# Shaping a minibinder against FMP46

The target is the putative mitochondrial redox protein FMP46 from Kluyveromyces.

Target sequence: MSMFKTIQFQPRVVTLFTHKLESSHAQNLLTALKSNHKNKINIEICQKFPTRDQLEYLAKIDKPDLMEQIPKTESLLKKAAEDPLFGSPLQKCVENGSWNKQTSLWVDWEKAVLGTTVQSLKEKWLPKN

Starting binder, 63 residues: MAKKASRAEIRKEFKRLYARYSRQLQDLMEKEFKGASKKERRKAKREFKEFIREEARKRLAAQ

Predicted complex (target, then binder):
């Protein structure tokens, strides 16, 4: 218990995985996430490739949309969890072809939804009412 | 307070939280367990799973 006390559980986290926060794709997503004031959320910016456990979970909840960002998802899941790819800087993942440079990935862990576009936020993240 | 969560609900919440916080576990292992034996690393991972499972129970109890 005590060795993990530095881990602060947050009630609602949306993670924006992006290799370049300054990109138009990342900024458009960030702006859309911030403009929704009905839900109190905590936005995490992550510039590291998902862990293997994260990749496995994300593929389980929405593999097609995940593969828009990480086309090689299925082959990457065959790698050991200790493979240096997992948790590596996303800019390097762009360079080696593991990360799509034209998009960024948003994940709402509480709702178990993800996507790569502002439209996907409108369709999957916002409530119908 | 609401009803006790089912085993299936706890397992679903556990998987979600474990994935969400696996980055922090990886960082902790690299920082605090650098040089640790394989046995020590396995023990730490088991303790992390219990830590996450307890949080899953707390969240479901608060619904």
């Amino acid at each position: 218990m005590s060795m993990f006390k530095t881990i602060q559980f947050q009630p609602r986290v949306v993670t924006l995985f992006t290799h370049k926060l300054e990109s138009s794709h990342a900024q458009n997503l960030l702006t859309a996430l911030k403009s929704n004031h009905k839900n109190k959320i905590n936005i995490e910016i992550c510039q590291k490739f998902p862990t293997r456990d994260q990749l496995e979970y994300l593929a389980k909840i929405d593999k097609p949309d995940l593969m828009e960002q990480i086309p090689k998802t299925e082959s990457l899941l065959k790698k050991a969890a200790e493979d240096p790819l997992f948790g590596s800087p996303l800019q390097k993942c762009v360079e080696n072809g593991s990360w799509n440079k034209q998009t960024s990935l948003w994940v709402d862990w509480e709702k178990a939804v993800l996507g790569t576009t502002v439209q996907s936020l409108k369709e999957k993240w916002l409530p119908k009412n | 307070m609401a009803k006790k969560a089912s085993r299936a609900e706890i397992r679903k919440e556990f998987k979600r939280l474990y994935a969400r916080y696996s980055r922090q576990l990886q960082d902790l292992m690299e920082k605090e367990f650098k040089g640790a034996s394989k046995k020590e690393r396995r023990k730490a991972k088991r303790e992390f799973k219990e830590f996450i499972r307890e949080e899953a129970r707390k969240r479901l109890a608060a619904q």

The binder meets the site with two helices. Helix 1 lies against target T51, D53, Q54, Y57 and W109 and reaches the charged E44, K48 and E110. Both helices contact a hydrophobic target loop carrying M3, F4, I7 and F9.

All structures and binding outcomes here come from computation, not measurement. Each variant is built on, and compared with, the parent: the best design so far.

## The hydrophobic loop and the middle of helix 1

Problem: With A44L, K45P and E55D, is the binder predicted to attach better?

Solution: No, far less well. Binder L44 gains target M3, but the shorter D55 loses target F9, and binder R59 loses its salt bridge to target E110. Proline, lacking a backbone NH, may also disturb helix 2.

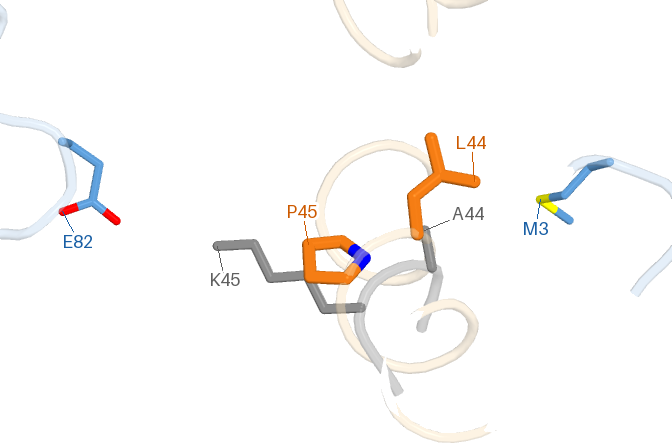
A44L and K45P near target M3 and E82, with old side chains gray, new ones orange and target residues blue. Throughout, dashed lines are the polar contacts of just the one model drawn; only those that persist from model to model count as bonds in the text.

Problem: Does predicted binding rise after K15R, L25F, L28H and I52L?

Solution: No, it falls. Binder F25 gains packing against target F4, L52 keeps target F9, and R15 grazes target Y57. However, the more polar H28 gives up target F4, and binder R16 loses its salt bridge to target E110.

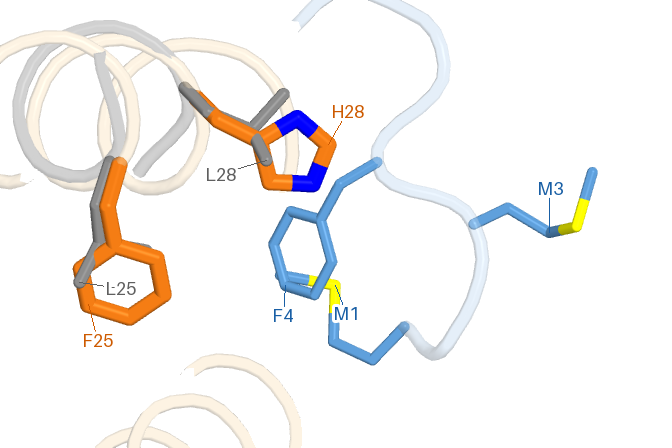
L28H and L25F beside target M1, M3 and F4.

Problem: Would A19K and Y21K alter modelled binding?

Solution: Yes, it is much weaker, and the binder cannot be placed reliably. In the parent, A19 nestles against target Y57 and Y21 covers target I7 and F9. Long, charged lysines plausibly suit neither spot.

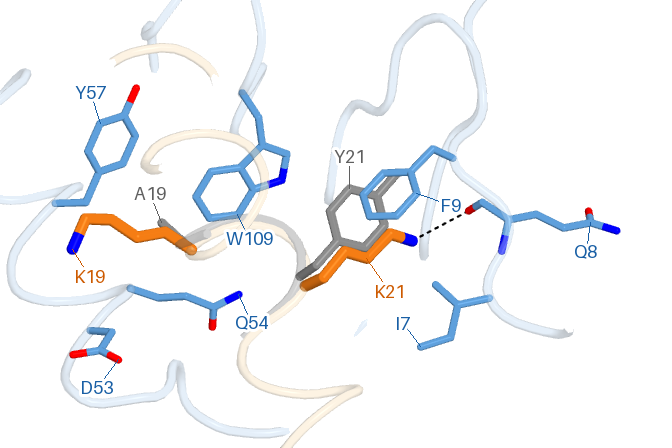
A19K and Y21K with target I7, F9, Q54 and Y57.

Problem: Are Y18D, A44D, F51Y and E55D expected to harm binding?

Solution: Yes, severely. Binder D44 reaches target M3, but D18 puts negative charge beside target D53. Binder Y51 keeps target F9 while losing F4 and I7, and binder D55 loses its contact.

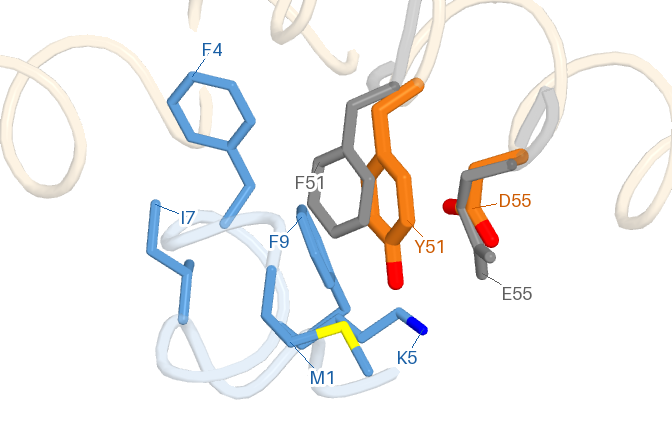
F51Y and E55D with target F4, I7 and F9.

Problem: Would A19P, R23N and I52L tighten or loosen the predicted grip?

Solution: Loosen it greatly. Binder N23 meets target Q54 but forfeits arginine's contacts with target K48, F49 and T51. Binder P19 and L52 retain the old contacts, though proline may strain helix 1.

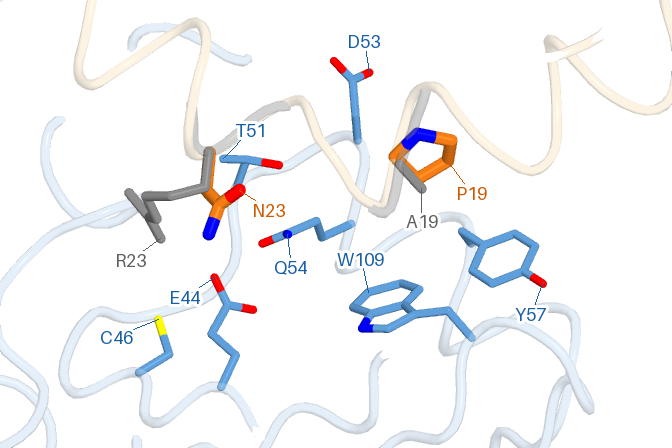
R23N and A19P with target T51, Q54 and Y57.

Problem: Do S22L, E47W, F51A and E55M reduce computed affinity?

Solution: Yes, sharply, and no dependable binding arrangement emerges. Leucine cannot make binder S22's side-chain hydrogen bond to target T51. The other changes replace residues that cover the target's hydrophobic loop, with alanine removing a whole ring.

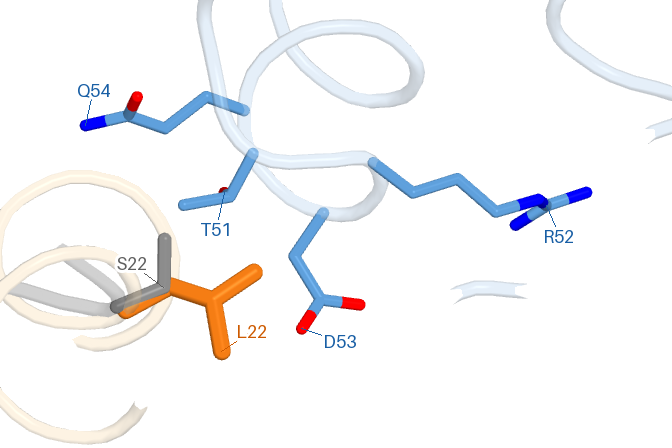
S22L, overlaid on the parent's pose, near target T51, D53 and Q54.

## Around target Q54 and F9

Problem: After A19L and R23Q, should the modelled binder attach better?

Solution: No, less well. Binder L19 adds target D53 and W109, and binder Q23 hydrogen-bonds to target Q54. Yet binder R16 loses target Y57 and its E110 salt bridge, suggesting that leucine crowds it.

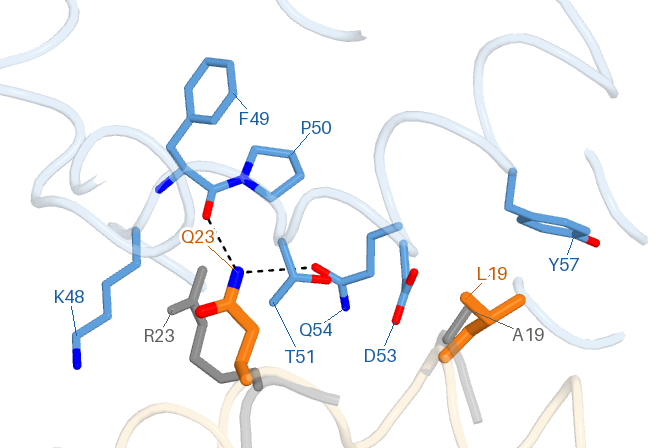
R23Q and A19L with target F49, T51, Q54 and Y57.

Problem: Does computed binding rise with R23E and E55L?

Solution: No, it falls. Binder E23 trades arginine's contacts for probable repulsion from target E44. Binder L55, F51 and I52 all lose target F9, so added hydrophobicity does not guarantee packing.

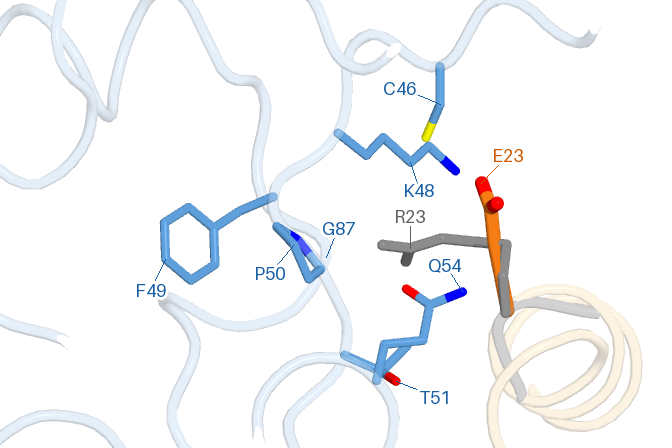
R23E among target K48, F49 and T51.

Problem: Would Y18E, S22G and R23Q shift predicted binding?

Solution: No, essentially not. Binder E18 faces like-charged target D53, and G22 loses the hydrogen bond to target T51. New links may compensate: binder Q23 to target Q54, Q24 to target E44, and D27 to target K48. The parent stays.

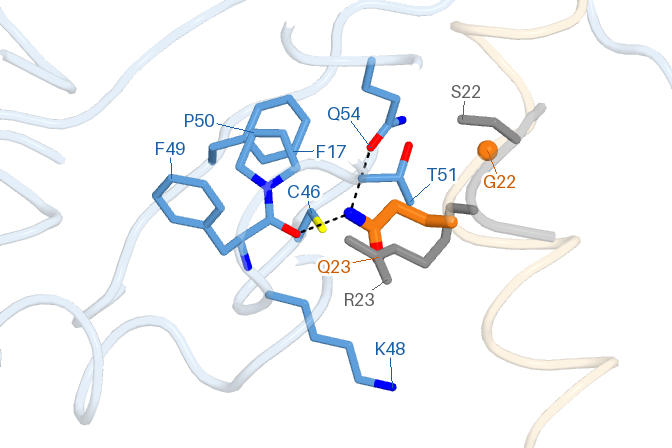
R23Q and S22G with target C46, F49, T51 and Q54.

Problem: Are Y21W, A44S and E55D predicted to be harmful to binding?

Solution: Yes. Binder W21 keeps target I7 but loses target F9 and tyrosine's hydrogen bond to the target Q10 backbone. Binder D55 also leaves F9, while binder S44 makes no lasting contact.

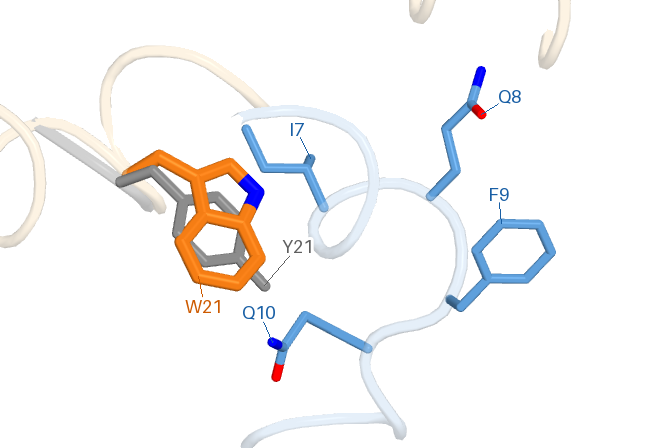
Y21W beside target I7, F9 and Q10.

Problem: Would R23E and F51D tighten or loosen the modelled grip?

Solution: Loosen it. Binder E23 again approaches negatively charged target E44. Binder D51 hydrogen-bonds to target S2, probably poor compensation for a ring spanning target F4, I7 and F9.

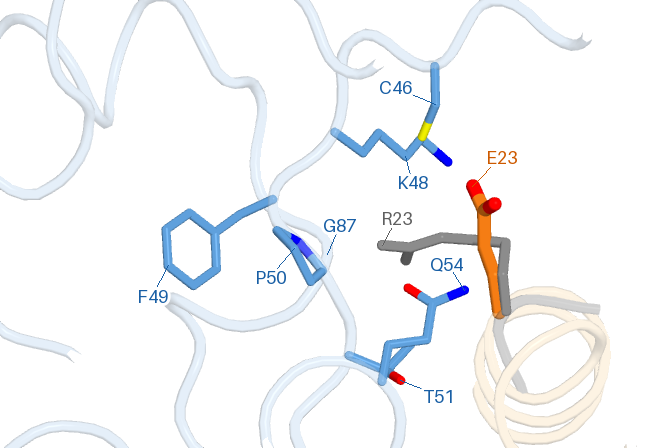
R23E with target C46, K48 and T51.

Problem: Do Y18K, Q24L, F51W and I52W reduce predicted affinity?

Solution: Yes, greatly. Binder L24 keeps target I7, but K18 only brushes target D53, and both tryptophans lose target F9. They may be too bulky to fit side by side.

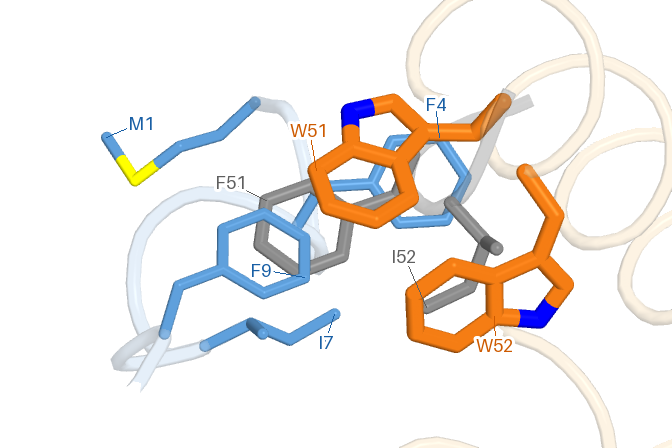
F51W and I52W near target F4, I7 and F9.

## Along helix 1 to target M3 and F4

Problem: With A19H, L28M and R59K, is attachment expected to improve?

Solution: No, it is far poorer. Binder H19 and M28 add contacts, and K59 keeps the salt bridge to target E110. As with A19L, though, binder R16 loses target Y57 and its own salt bridge, again suggesting crowding.

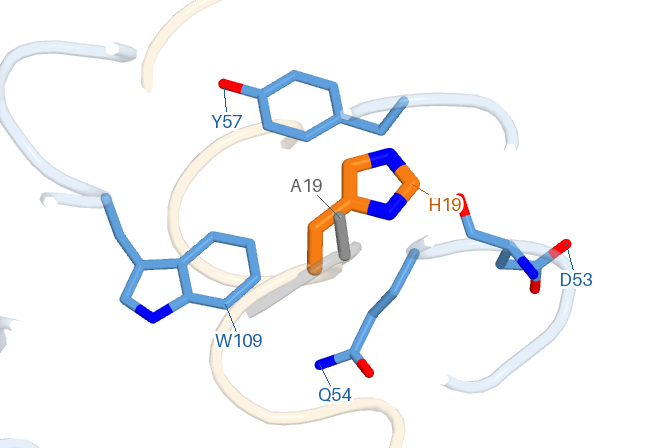
A19H among target D53, Q54, Y57 and W109.

Problem: Does modelled binding rise after R23M and L28F?

Solution: Yes, it rises, and this variant becomes the parent. Binder M23 surrenders a hydrogen bond to target F49 but keeps target K48 and T51 and adds G87. Removing positive charge beside that lysine may help. Binder F28 covers target M3 as well as F4. Binder D27 forms a salt bridge to target K48, though it also does so in weaker variants. Neither change can be credited alone.

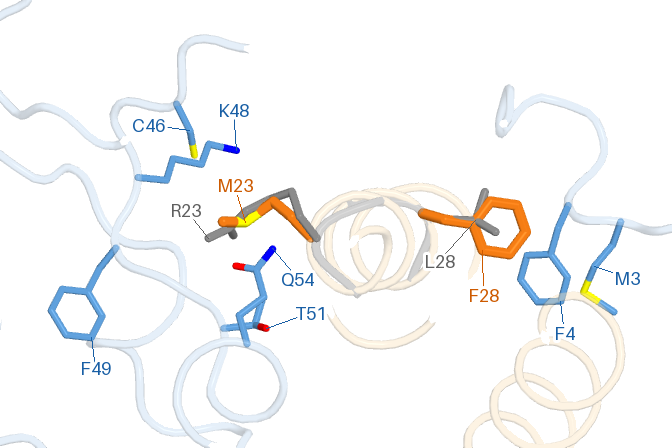
R23M and L28F with target M3, F4, K48 and T51.

Problem: Would A2L, L25F, F33Y and A44V make any difference to computed binding?

Solution: Yes, it is stronger, and all four changes carry forward. Binder V44 rests against target F4, which alanine only grazes. Binder F25 keeps target F4, Y33 keeps target M3, and binder L2 has no stable contact. Fuller burial of F4 is a plausible cause, although L25F also appears in an earlier, weaker variant.

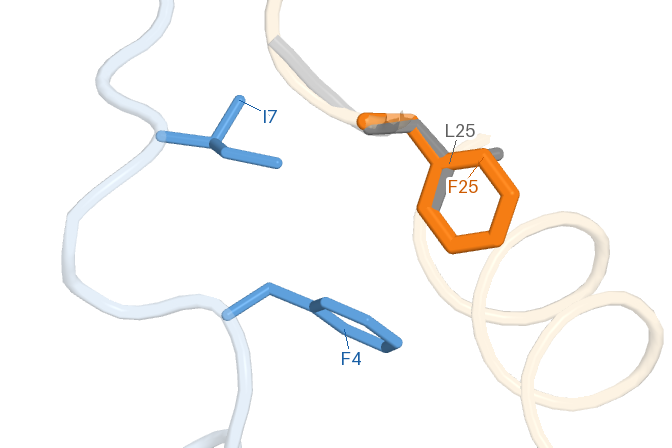
L25F beside target F4 and I7.

## Around target T51 and W109

Problem: Are S22L, E47K, E55L and R59N expected to harm binding?

Solution: Yes, severely, leaving the binder's placement uncertain. In the parent, these positions engage target T51, the hydrophobic loop and E110. Both S22L variants behave this way, hinting that leucine fits poorly, but both also change binder positions 47 and 55.

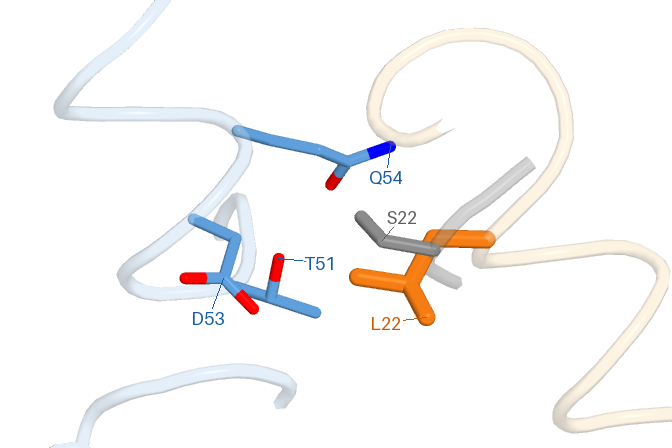
S22L near target T51, D53 and Q54.

Problem: Would Y18L and Q26R tighten or loosen the predicted grip?

Solution: Neither, so the parent stays. Binder L18 still lies against target D53, without tyrosine's hydrogen bond. Binder R26 exchanges target T51 and F86 for G87. A new salt bridge from binder K45 to target D53 may offset the losses.

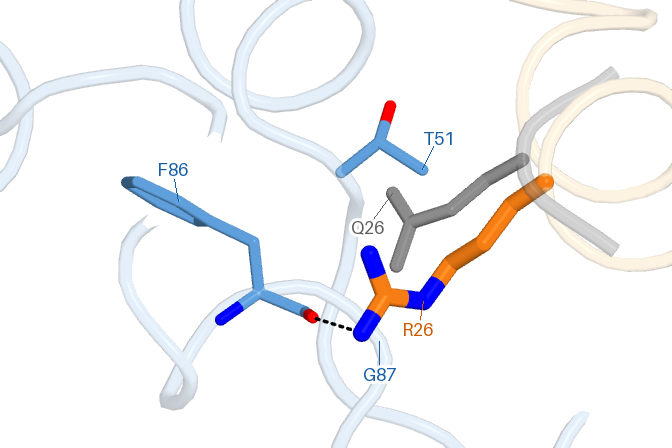
Q26R with target T51, F86 and G87.

Problem: Do M1G, R20H and K49R reduce computed affinity?

Solution: No, it increases, and this variant becomes the parent. Binder H20 keeps target V13 and W109, replaces the salt bridge to target E44 with a hydrogen bond, and bonds through its backbone to target Q54. Binder R59 regains a hydrogen bond to target Q10. Binder G1 and R49 make no lasting contact, so the compact histidine is the likeliest contributor, though it is not tested alone.

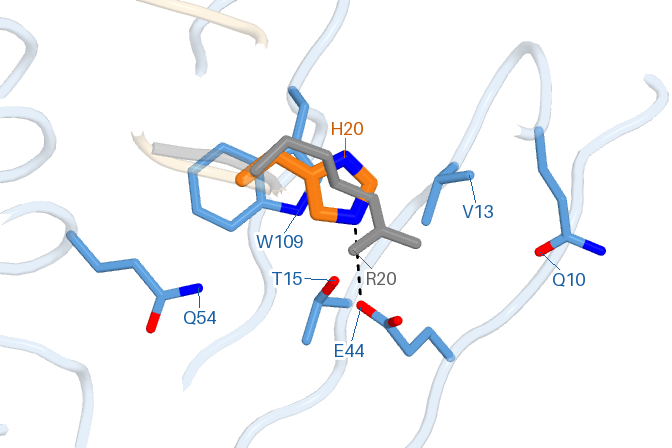
R20H among target V13, E44, Q54 and W109.

Problem: After A19K, H20Y and F28W, is the binder predicted to attach better?

Solution: No, far less well, and no trustworthy complex is obtained. The parent's A19 and H20 sit against target Q54, and its F28 covers target M3 and F4. All three replacements are larger, so crowding is possible, but there are no contacts to confirm it.

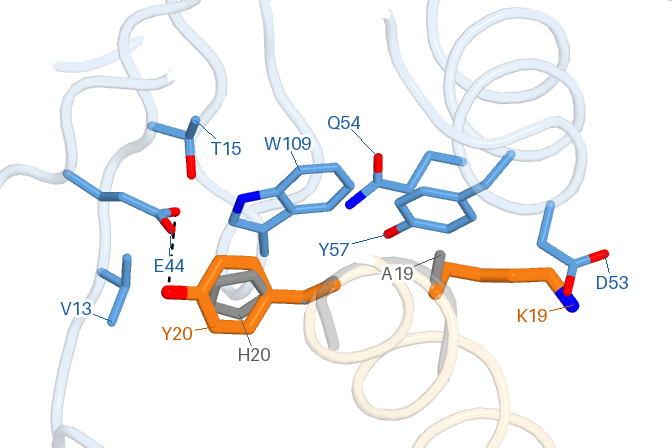
H20Y and A19K with target E44, Q54, Y57 and W109.

## The whole interface

The best design carries M1G, A2L, R20H, R23M, L25F, L28F, F33Y, A44V and K49R, and is predicted to bind far better than the start.

Best sequence: GLKKASRAEIRKEFKRLYAHYSMQFQDFMEKEYKGASKKERRKVKREFREFIREEARKRLAAQ

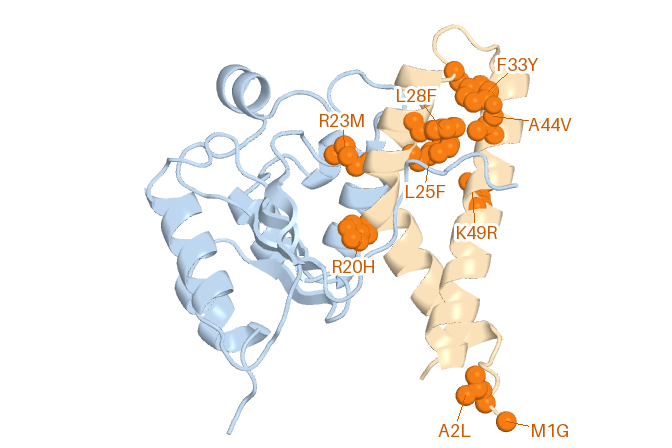
The whole complex, with the target pale blue, the binder pale orange and side chains that differ from the start as orange spheres.

Because changes always come in groups, preferences at single positions are inferences. The predictions favor a hydrophobic cover for target M3, F4, I7 and F9, built from binder F25, F28, V44, F48, F51 and I52. Binder Y21 adds a ring and a hydrogen bond, and binder E55 has the reach to touch target F9.

Along helix 1, they favor a small A19, a hydrogen-bonding H20, a small S22 and an uncharged, flexible M23. Binder R16 lies across target Y57 and W109, while binder D27 and R59 pair with target K48 and E110. Binder positions 18 and 26 appear more tolerant.

The predictions disfavor variants with bulk at binder position 19 or 22, glutamate at 23, proline within either helix, or the tested replacements of binder Y21, F51 and E55.